Scientist: Our starting design is a 63-residue minibinder against the bacterial gliding motility lipoprotein GldH.

The target sequence is: MISCGDHSEFNEYKTLENSAWKTEDRLVFSFKVKDTIVPKDLFINIRNNSAYEFSNLFLITALKRPDNSVVIDTLQYEMADALGKFLGAGFSEVKENKLFYKEHNIFPLLGTYSLEIRHAMRRNGNVYAMEFLKGVQEVGFSIEKINE

The starting binder is: MLTLEDVIKKNDGEIIAEQTDPFFPNIKYYLYQYKKDGYEYDLLFIDQDGKLILASSGAFEIK

How does it sit?

Colleague: Every structure and outcome here is computed, and none is measured. The binder's strands lie across the target's Phe58, Ile60 and Thr74 and its loop from Arg122 to Tyr128. A binder loop sets Phe24 on a hydrophobic patch and pairs Asp21 with target Arg118, while the tail reaches target Phe54 and Phe86.

Scientist: We begin with the binder mutations Gln19Asn, Phe23Lys and Phe24Leu. Gln19 hydrogen-bonds to target Arg122, Phe23 rests on target Glu24, Arg26 and Arg118, and Phe24 covers target Ile60, Ala62 and Ile72. Which binds more strongly, the variant or our reference, the starting design?

Colleague: The reference, by a wide predicted margin. The variant has no reliable placement, so its contacts are unknown. Lysine may be repelled by the target's arginines, but any of the mutations could contribute.

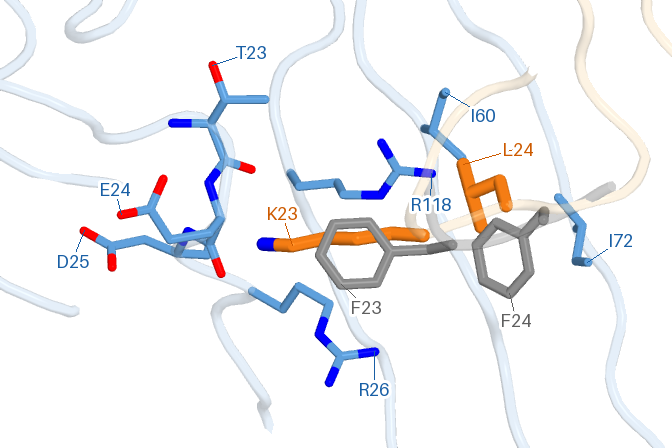
Phe24Leu and Phe23Lys are overlaid on the earlier pose near target Arg26, Ile60 and Arg118, with old side chains gray, new ones orange and target residues blue. These views use one predicted model apiece and draw its polar contacts as dashes; a bond that most other predictions lack is treated as absent in the text.

Scientist: Would Phe24Tyr, Tyr29Phe and Ala55Met make binding worse or better? Phe24 covers that hydrophobic patch, Tyr29 leans on target Arg122, and Ala55 meets target Phe58.

Colleague: Better, in the prediction, and this becomes the reference. Tyr24 keeps the patch and adds a hydrogen bond to target Glu116. Phe29 touches target Ala120 as well as Arg122, and Met55 stays on Phe58. Binder Ser56 also gains a hydrogen bond to target Asn124. Fuller packing and the new bonds may all help.

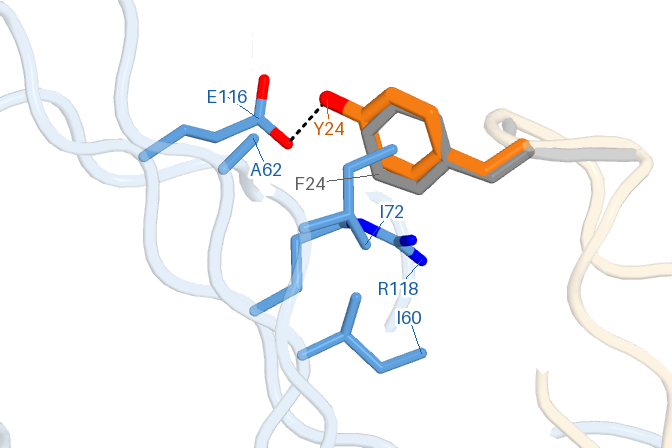
Phe24Tyr is shown with target Ile60, Ala62, Ile72, Glu116 and Arg118.

Scientist: What is the expected effect of Glu18Gln, Phe23Asp and Leu31Phe? Glu18 grazes target Val127, Phe23 lies on target Arg26 and Arg118, and Leu31 covers target Gly125.

Colleague: Essentially no effect is expected, so the reference stays. Asp23 forms salt bridges with both arginines but sits near target Glu116, while Gln18 and Phe31 keep the old contacts. The attraction may be offset by that like charge and the lost ring packing.

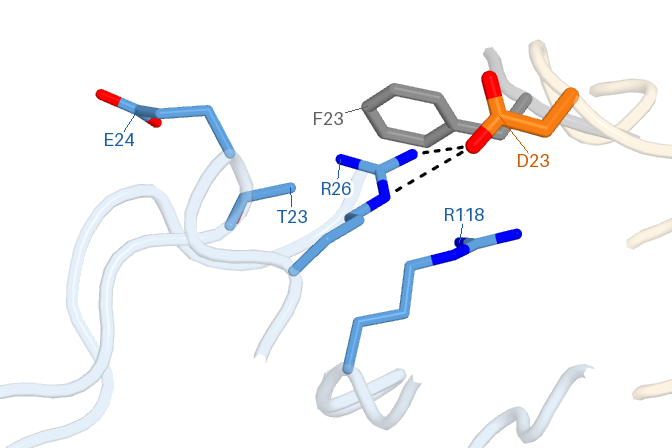
Phe23Asp appears beside target Glu24, Arg26 and Arg118.

Scientist: What's the likely effect of Glu18Asp, Gln19Leu and Phe29Ala? Glu18 skims target Val127, Gln19 bonds to target Arg122, and Phe29 sits against target Ala120 and Arg122.

Colleague: A large predicted loss, with a shifted pose. Leu19 retains only target Tyr128, and neither Asp18 nor Ala29 holds a steady contact. Removing the ring plausibly leaves a gap where the binder's sheet supports the target loop.

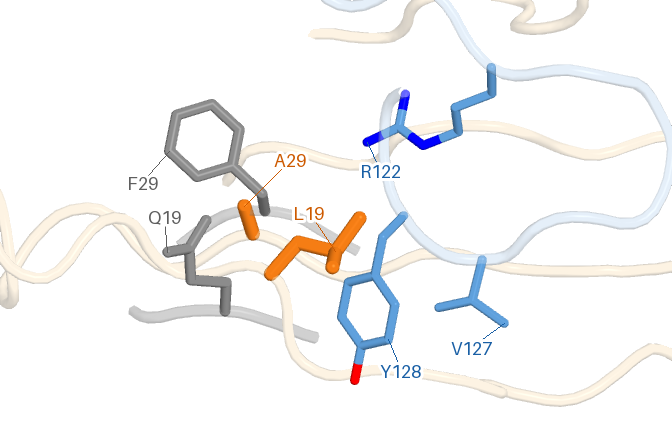
Gln19Leu and Phe29Ala are shown near target Arg122, Val127 and Tyr128, with the old binder overlaid on the new pose.

Scientist: Would switching to Phe29Tyr, Met55Leu and Gly58Lys improve our hit? Phe29 meets target Ala120 and Arg122, Met55 lies on target Phe58, and Gly58 just brushes target Asn124.

Colleague: No, it's predicted to be a lateral change, and the reference stands. Tyr29 touches target Arg122 and Val127, Leu55 keeps Phe58, and Lys58 rests on Asn124. Keeping a ring at 29 and a sizeable hydrophobic side chain at 55 seems sufficient.

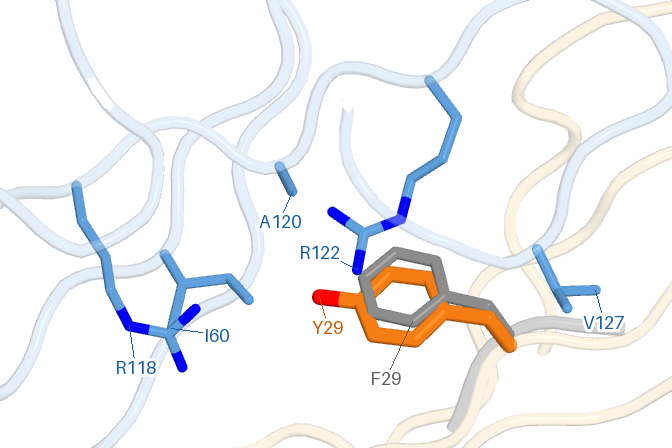
Phe29Tyr is drawn with target Ala120, Arg122 and Val127.

Scientist: Is binding preserved, improved or reduced after Tyr24Phe, Leu31Arg and Leu44Val? Tyr24 bonds to target Glu116, Leu31 touches target Gly125, and Leu44 contacts target Arg122 and Val127.

Colleague: Preserved, as modelled, with no change of reference. Phe24 loses the bond but still covers the hydrophobic patch. Arg31 hydrogen-bonds to the backbone of Gly125, which Val44 now touches. Either the tyrosine hydroxyl matters little or the new bond compensates.

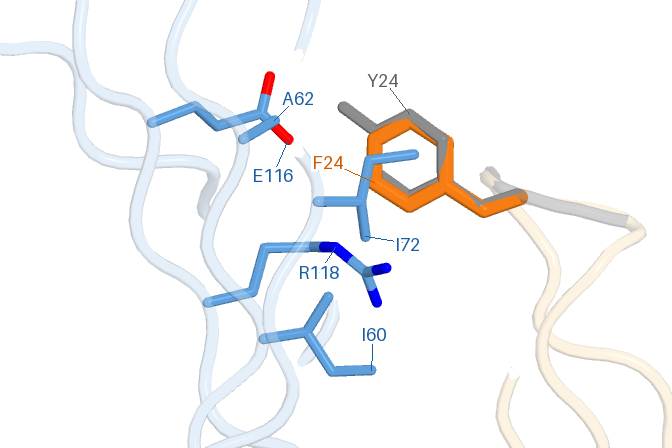
Tyr24Phe appears with target Ile60, Ile72 and Glu116.

Scientist: This round has Glu18Leu, Tyr24Val and Phe29Tyr. Glu18 grazes target Val127, Tyr24 spans the patch around target Ile60, and Phe29 meets target Ala120 and Arg122. Which design binds more strongly?

Colleague: Neither; they are predicted to be equivalent, so we keep the reference. Leu18 stays peripheral, Val24 touches only target Ile72, and Tyr29 adds Val127. A ring at 24 appears dispensable in this combination, though the contacts don't explain why.

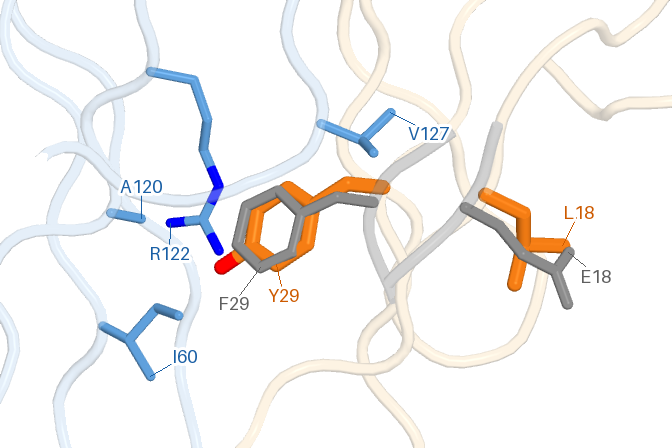
Phe29Tyr and Glu18Leu are shown with target Ala120, Arg122 and Val127.

Scientist: Would Ala17Asp, Phe23Tyr and Gly58Glu make binding worse or better? Ala17 touches target Val127, Phe23 rests on target Arg26 and Arg118, and Gly58 hardly reaches target Asn124.

Colleague: Better, by the prediction, and all three carry forward into the new reference. Asp17 and Tyr23 keep the same partners, while Glu58 settles against Asn124. Added negative charge may suit this arginine-rich surface, but no new salt bridge appears and no single mutation can be credited.

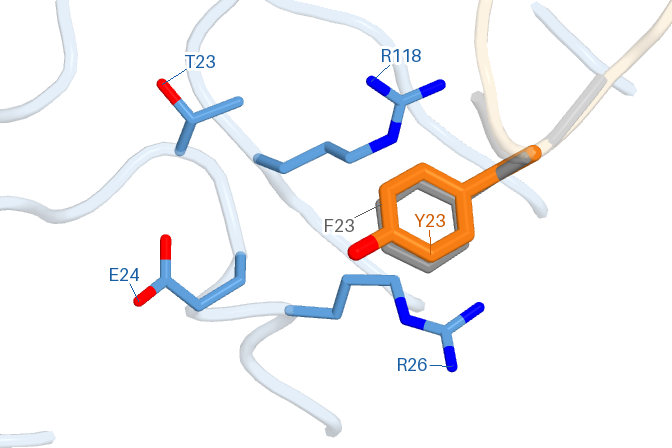
Phe23Tyr is drawn beside target Glu24, Arg26 and Arg118.

Scientist: What should I expect from Gln19Val, Tyr30Ile and Asp42Arg? Gln19 bonds to target Arg122 and lies on target Val127 and Tyr128. Tyr30 skims Val127, and Asp42 has no stable partner on the target.

Colleague: No real effect is expected, and the reference stays. Val19 gives up the hydrogen bond but keeps the packing, while Ile30 and Arg42 remain marginal. Covering Val127 and Tyr128 may matter more than the bond.

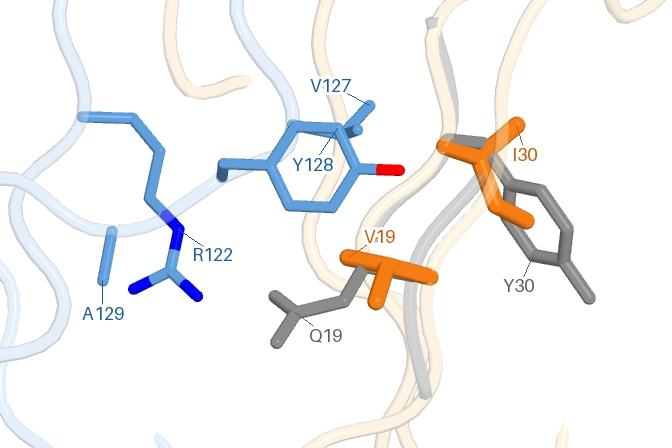
Gln19Val and Tyr30Ile appear near target Arg122, Val127 and Tyr128.

Scientist: What's the likely effect of restoring starting residues with Tyr23Phe, Phe29Tyr and Met55Ala? Tyr23 lies on target Arg26 and Arg118, Phe29 on target Ala120 and Arg122, and Met55 on target Phe58 and Arg122.

Colleague: A predicted loss in binding. Phe23 keeps its partners, but Tyr29 loses Ala120 and Ala55 loses Arg122. Since earlier rounds tolerate Tyr29, the smaller side chain at 55 or the missing hydroxyl at 23 seems the likelier cause.

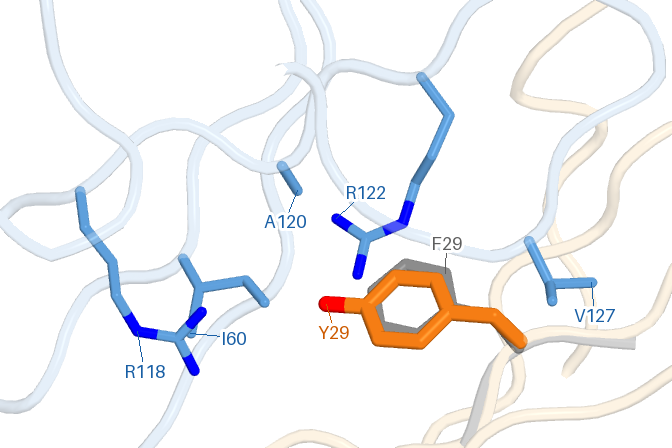
Phe29Tyr is shown among target Ile60, Ala120 and Arg122.

Scientist: Would Asp17Tyr, Phe29Gln and Leu31Glu improve our hit? Asp17 touches target Val127, Phe29 target Ala120 and Arg122, and Leu31 target Gly125.

Colleague: No, a major setback is predicted. Tyr17 moves onto Arg122, Gln29 only grazes the ring's former partners, and Glu31 bonds to the Gly125 backbone. Binder Gln19 also loses its hold on the target loop. As with alanine at 29, losing the ring may undermine the surrounding packing.

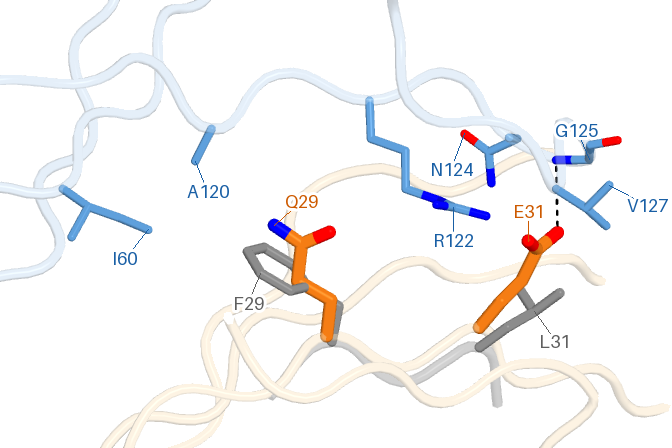
Phe29Gln and Leu31Glu are drawn with target Ala120, Arg122 and Gly125.

Scientist: Is binding preserved, improved or reduced with Glu18Gln, Leu31Arg and Glu58Lys? Glu18 brushes target Val127 and Tyr128, Leu31 covers target Gly125, and Glu58 meets target Asn124.

Colleague: Preserved in the prediction, leaving the reference in place. Arg31 adds a bond to the Gly125 backbone, while Gln18 and Lys58 make only glancing contact. These positions seem tolerant of charge, which argues against Glu58 alone explaining the earlier gain.

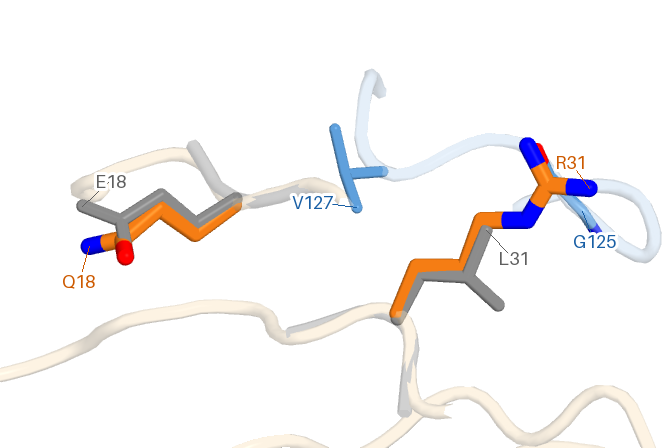
Leu31Arg and Glu18Gln appear beside target Gly125 and Val127.

Scientist: Now rank Glu18Lys, Asp21Glu and Ile27Asp against the reference. Glu18 skims the target loop, Asp21 forms a salt bridge with target Arg118, and Ile27 rests on target Ile60 and Thr74.

Colleague: The reference is predicted to bind far more strongly, and the variant finds no dependable pose. Asp27 would put a charge against a hydrophobic surface, which is usually costly, and the longer Glu21 might misalign the salt bridge. The effects can't be separated.

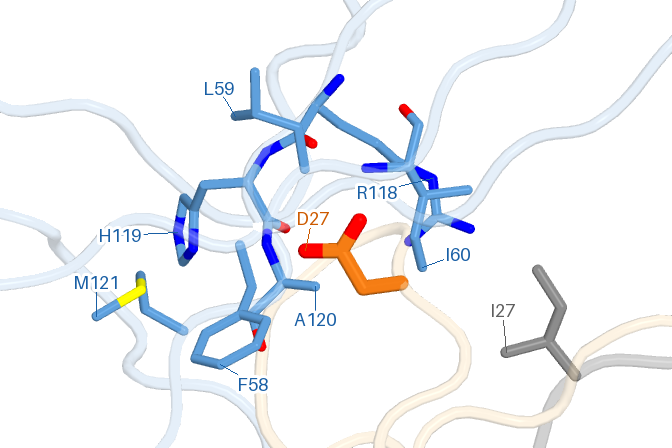
Ile27Asp is overlaid on the earlier pose near target Phe58, Ile60 and Arg118.

Scientist: Would Leu44Phe, Ser56Glu and Glu58Ser be worse or better? Leu44 nestles against target Arg122, Asn126 and Val127. Ser56 hydrogen-bonds to target Asn124, which Glu58 also touches.

Colleague: Much worse, as computed. Phe44 adds target Gly125, Glu56 trades the Asn124 bond for one to the Gly125 backbone, and Ser58 loses contact. Binder Met55 also leaves Arg122. The contacts don't readily explain so large a drop, though bulkier side chains may crowd the target loop.

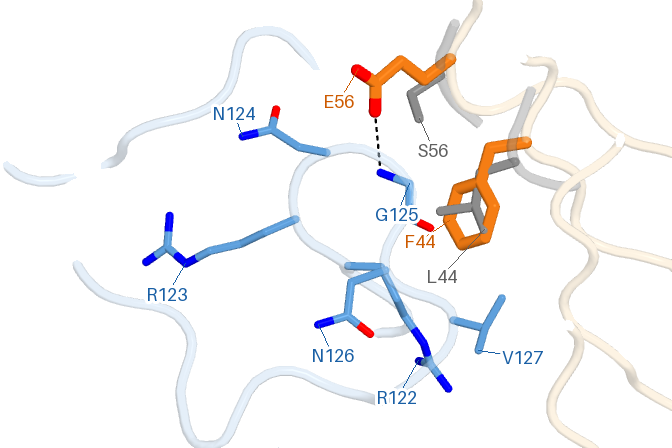
Leu44Phe and Ser56Glu are shown along the target loop from Arg122 to Val127.

Scientist: What is the expected effect of Glu18Ala, Asp21Asn and Met55Phe? Glu18 grazes the target loop, Asp21 pairs with target Arg118, and Met55 contacts target Phe58 and Arg122.

Colleague: They are expected to diminish binding sharply, and no trustworthy pose emerges. Asparagine cannot form the salt bridge, and a rigid ring may not fit where methionine or leucine does. Both variants that alter Asp21 lose their pose, which is suggestive, though neither isolates it.

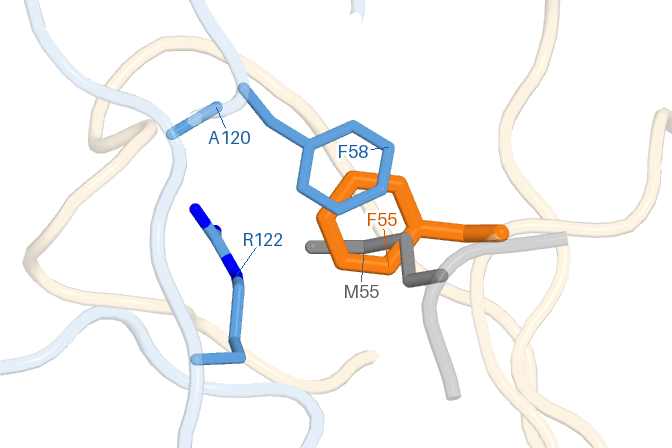
Met55Phe is overlaid on the earlier pose beside target Phe58, Ala120 and Arg122.

Scientist: What's the likely effect of Tyr23Phe, Leu44Ala and Glu58Tyr? Tyr23 lies on target Arg26 and Arg118, Leu44 on target Arg122, Asn126 and Val127, and Glu58 on target Asn124.

Colleague: Likely a loss, the prediction says. Phe23 keeps both arginines and adds target Glu24, and Tyr58 stays on Asn124, but Ala44 has no lasting contact. Alanine may be too short to support the target loop, which valine still reaches. Losing the hydroxyl at 23 could also contribute.

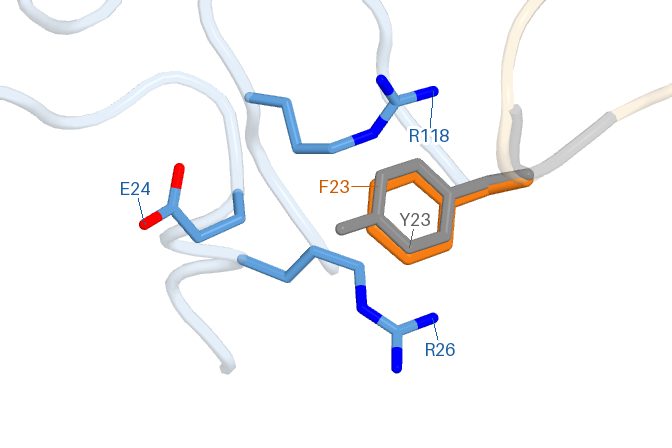
Tyr23Phe appears with target Glu24, Arg26 and Arg118.

Scientist: Would Gln19Arg, Leu31Ile and Gln48Val improve on the reference? Gln19 bonds to target Arg122, and Leu31 touches target Gly125. Gln48 bonds to the backbone of target Ile72 and Thr74, and to the Thr74 side chain.

Colleague: No, it's a predicted setback. Arg19 keeps its packing but brings positive charge close to Arg122. Ile31 adds target Val127, and Val48 merely rests on Ile72. Repulsion and the lost hydrogen bonds to the target strand are both plausible causes.

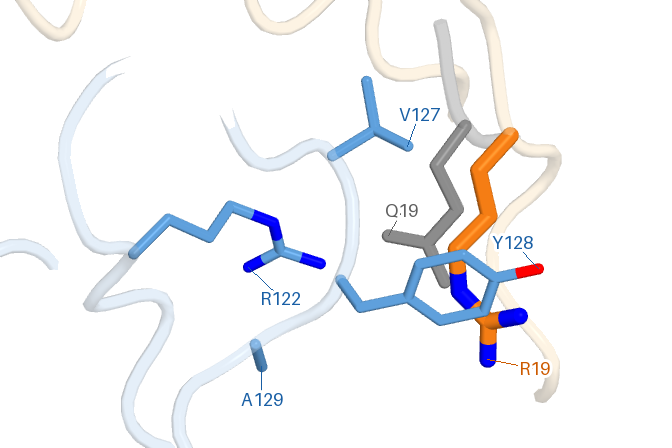
Gln19Arg is drawn with target Arg122, Val127 and Tyr128.

Scientist: Is binding preserved, improved or reduced with Leu44Arg, Ile53Val and Leu54Glu? Leu44 supports the target's Arg122 loop, Ile53 touches target Thr74, and Leu54 brushes target Phe58 and Gln76.

Colleague: Reduced, as modelled. Arg44 hydrogen-bonds to target Asn124 and the backbone of target Arg122 and Asn126. Val53 shifts to Phe58, and Glu54 stays marginal. Meanwhile binder Leu31 leaves target Gly125, and binder Ser56 loses its bond. The new bonds may not repay placing a positive charge beside Arg122.

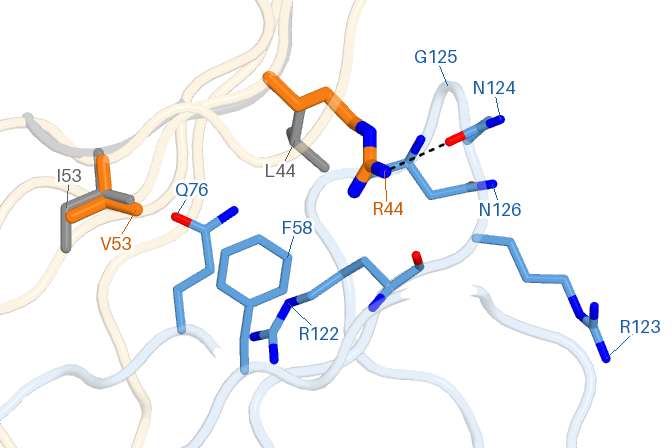
Leu44Arg and Ile53Val are shown with target Phe58, Arg122, Asn124 and Asn126.

Scientist: Which design is best overall?

Colleague: The one from round eight, carrying Ala17Asp, Phe23Tyr, Phe24Tyr, Tyr29Phe, Ala55Met and Gly58Glu. It is predicted to bind far better than the start, with a confidently modelled interface.

Its sequence is: MLTLEDVIKKNDGEIIDEQTDPYYPNIKFYLYQYKKDGYEYDLLFIDQDGKLILMSSEAFEIK

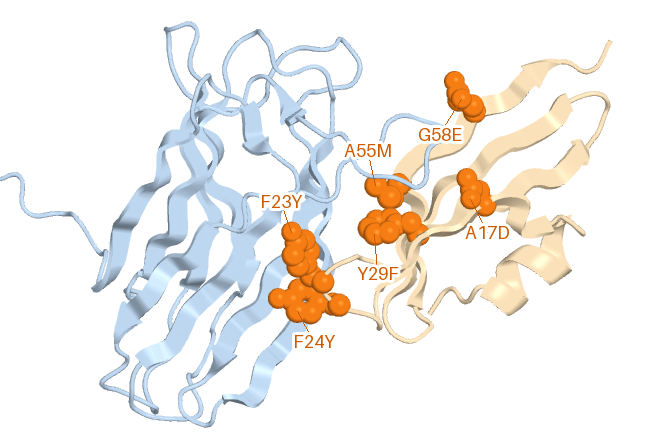
The final complex shows the target in pale blue and the binder in pale orange, with side chains that differ from the start as orange spheres.

Scientist: So what does this target want from a binder?

Colleague: The mutations come in groups, so each preference is an inference. The predictions favor a well-fitted hydrophobic centre on the binder: an aromatic ring at 29, isoleucine at 27, leucine or valine at 44, and methionine or leucine at 55. Together these cover target Phe58, Ile60 and the Arg122 loop.

Around that centre, they favor keeping binder Asp21 paired with target Arg118 and binder Gln48 bonded to the target strand at Ile72 and Thr74. Tyrosines at binder positions 23 and 24 suit the target's arginines and hydrophobic patch, though neither is indispensable, while positions 18, 31 and 58 accept varied chemistry.

They disfavor positive charge at binder positions 19, 23 or 44, next to target arginines, and negative charge at 27. They also weigh against removing the ring at 29, or making 44 or 55 as small as alanine or as bulky as phenylalanine.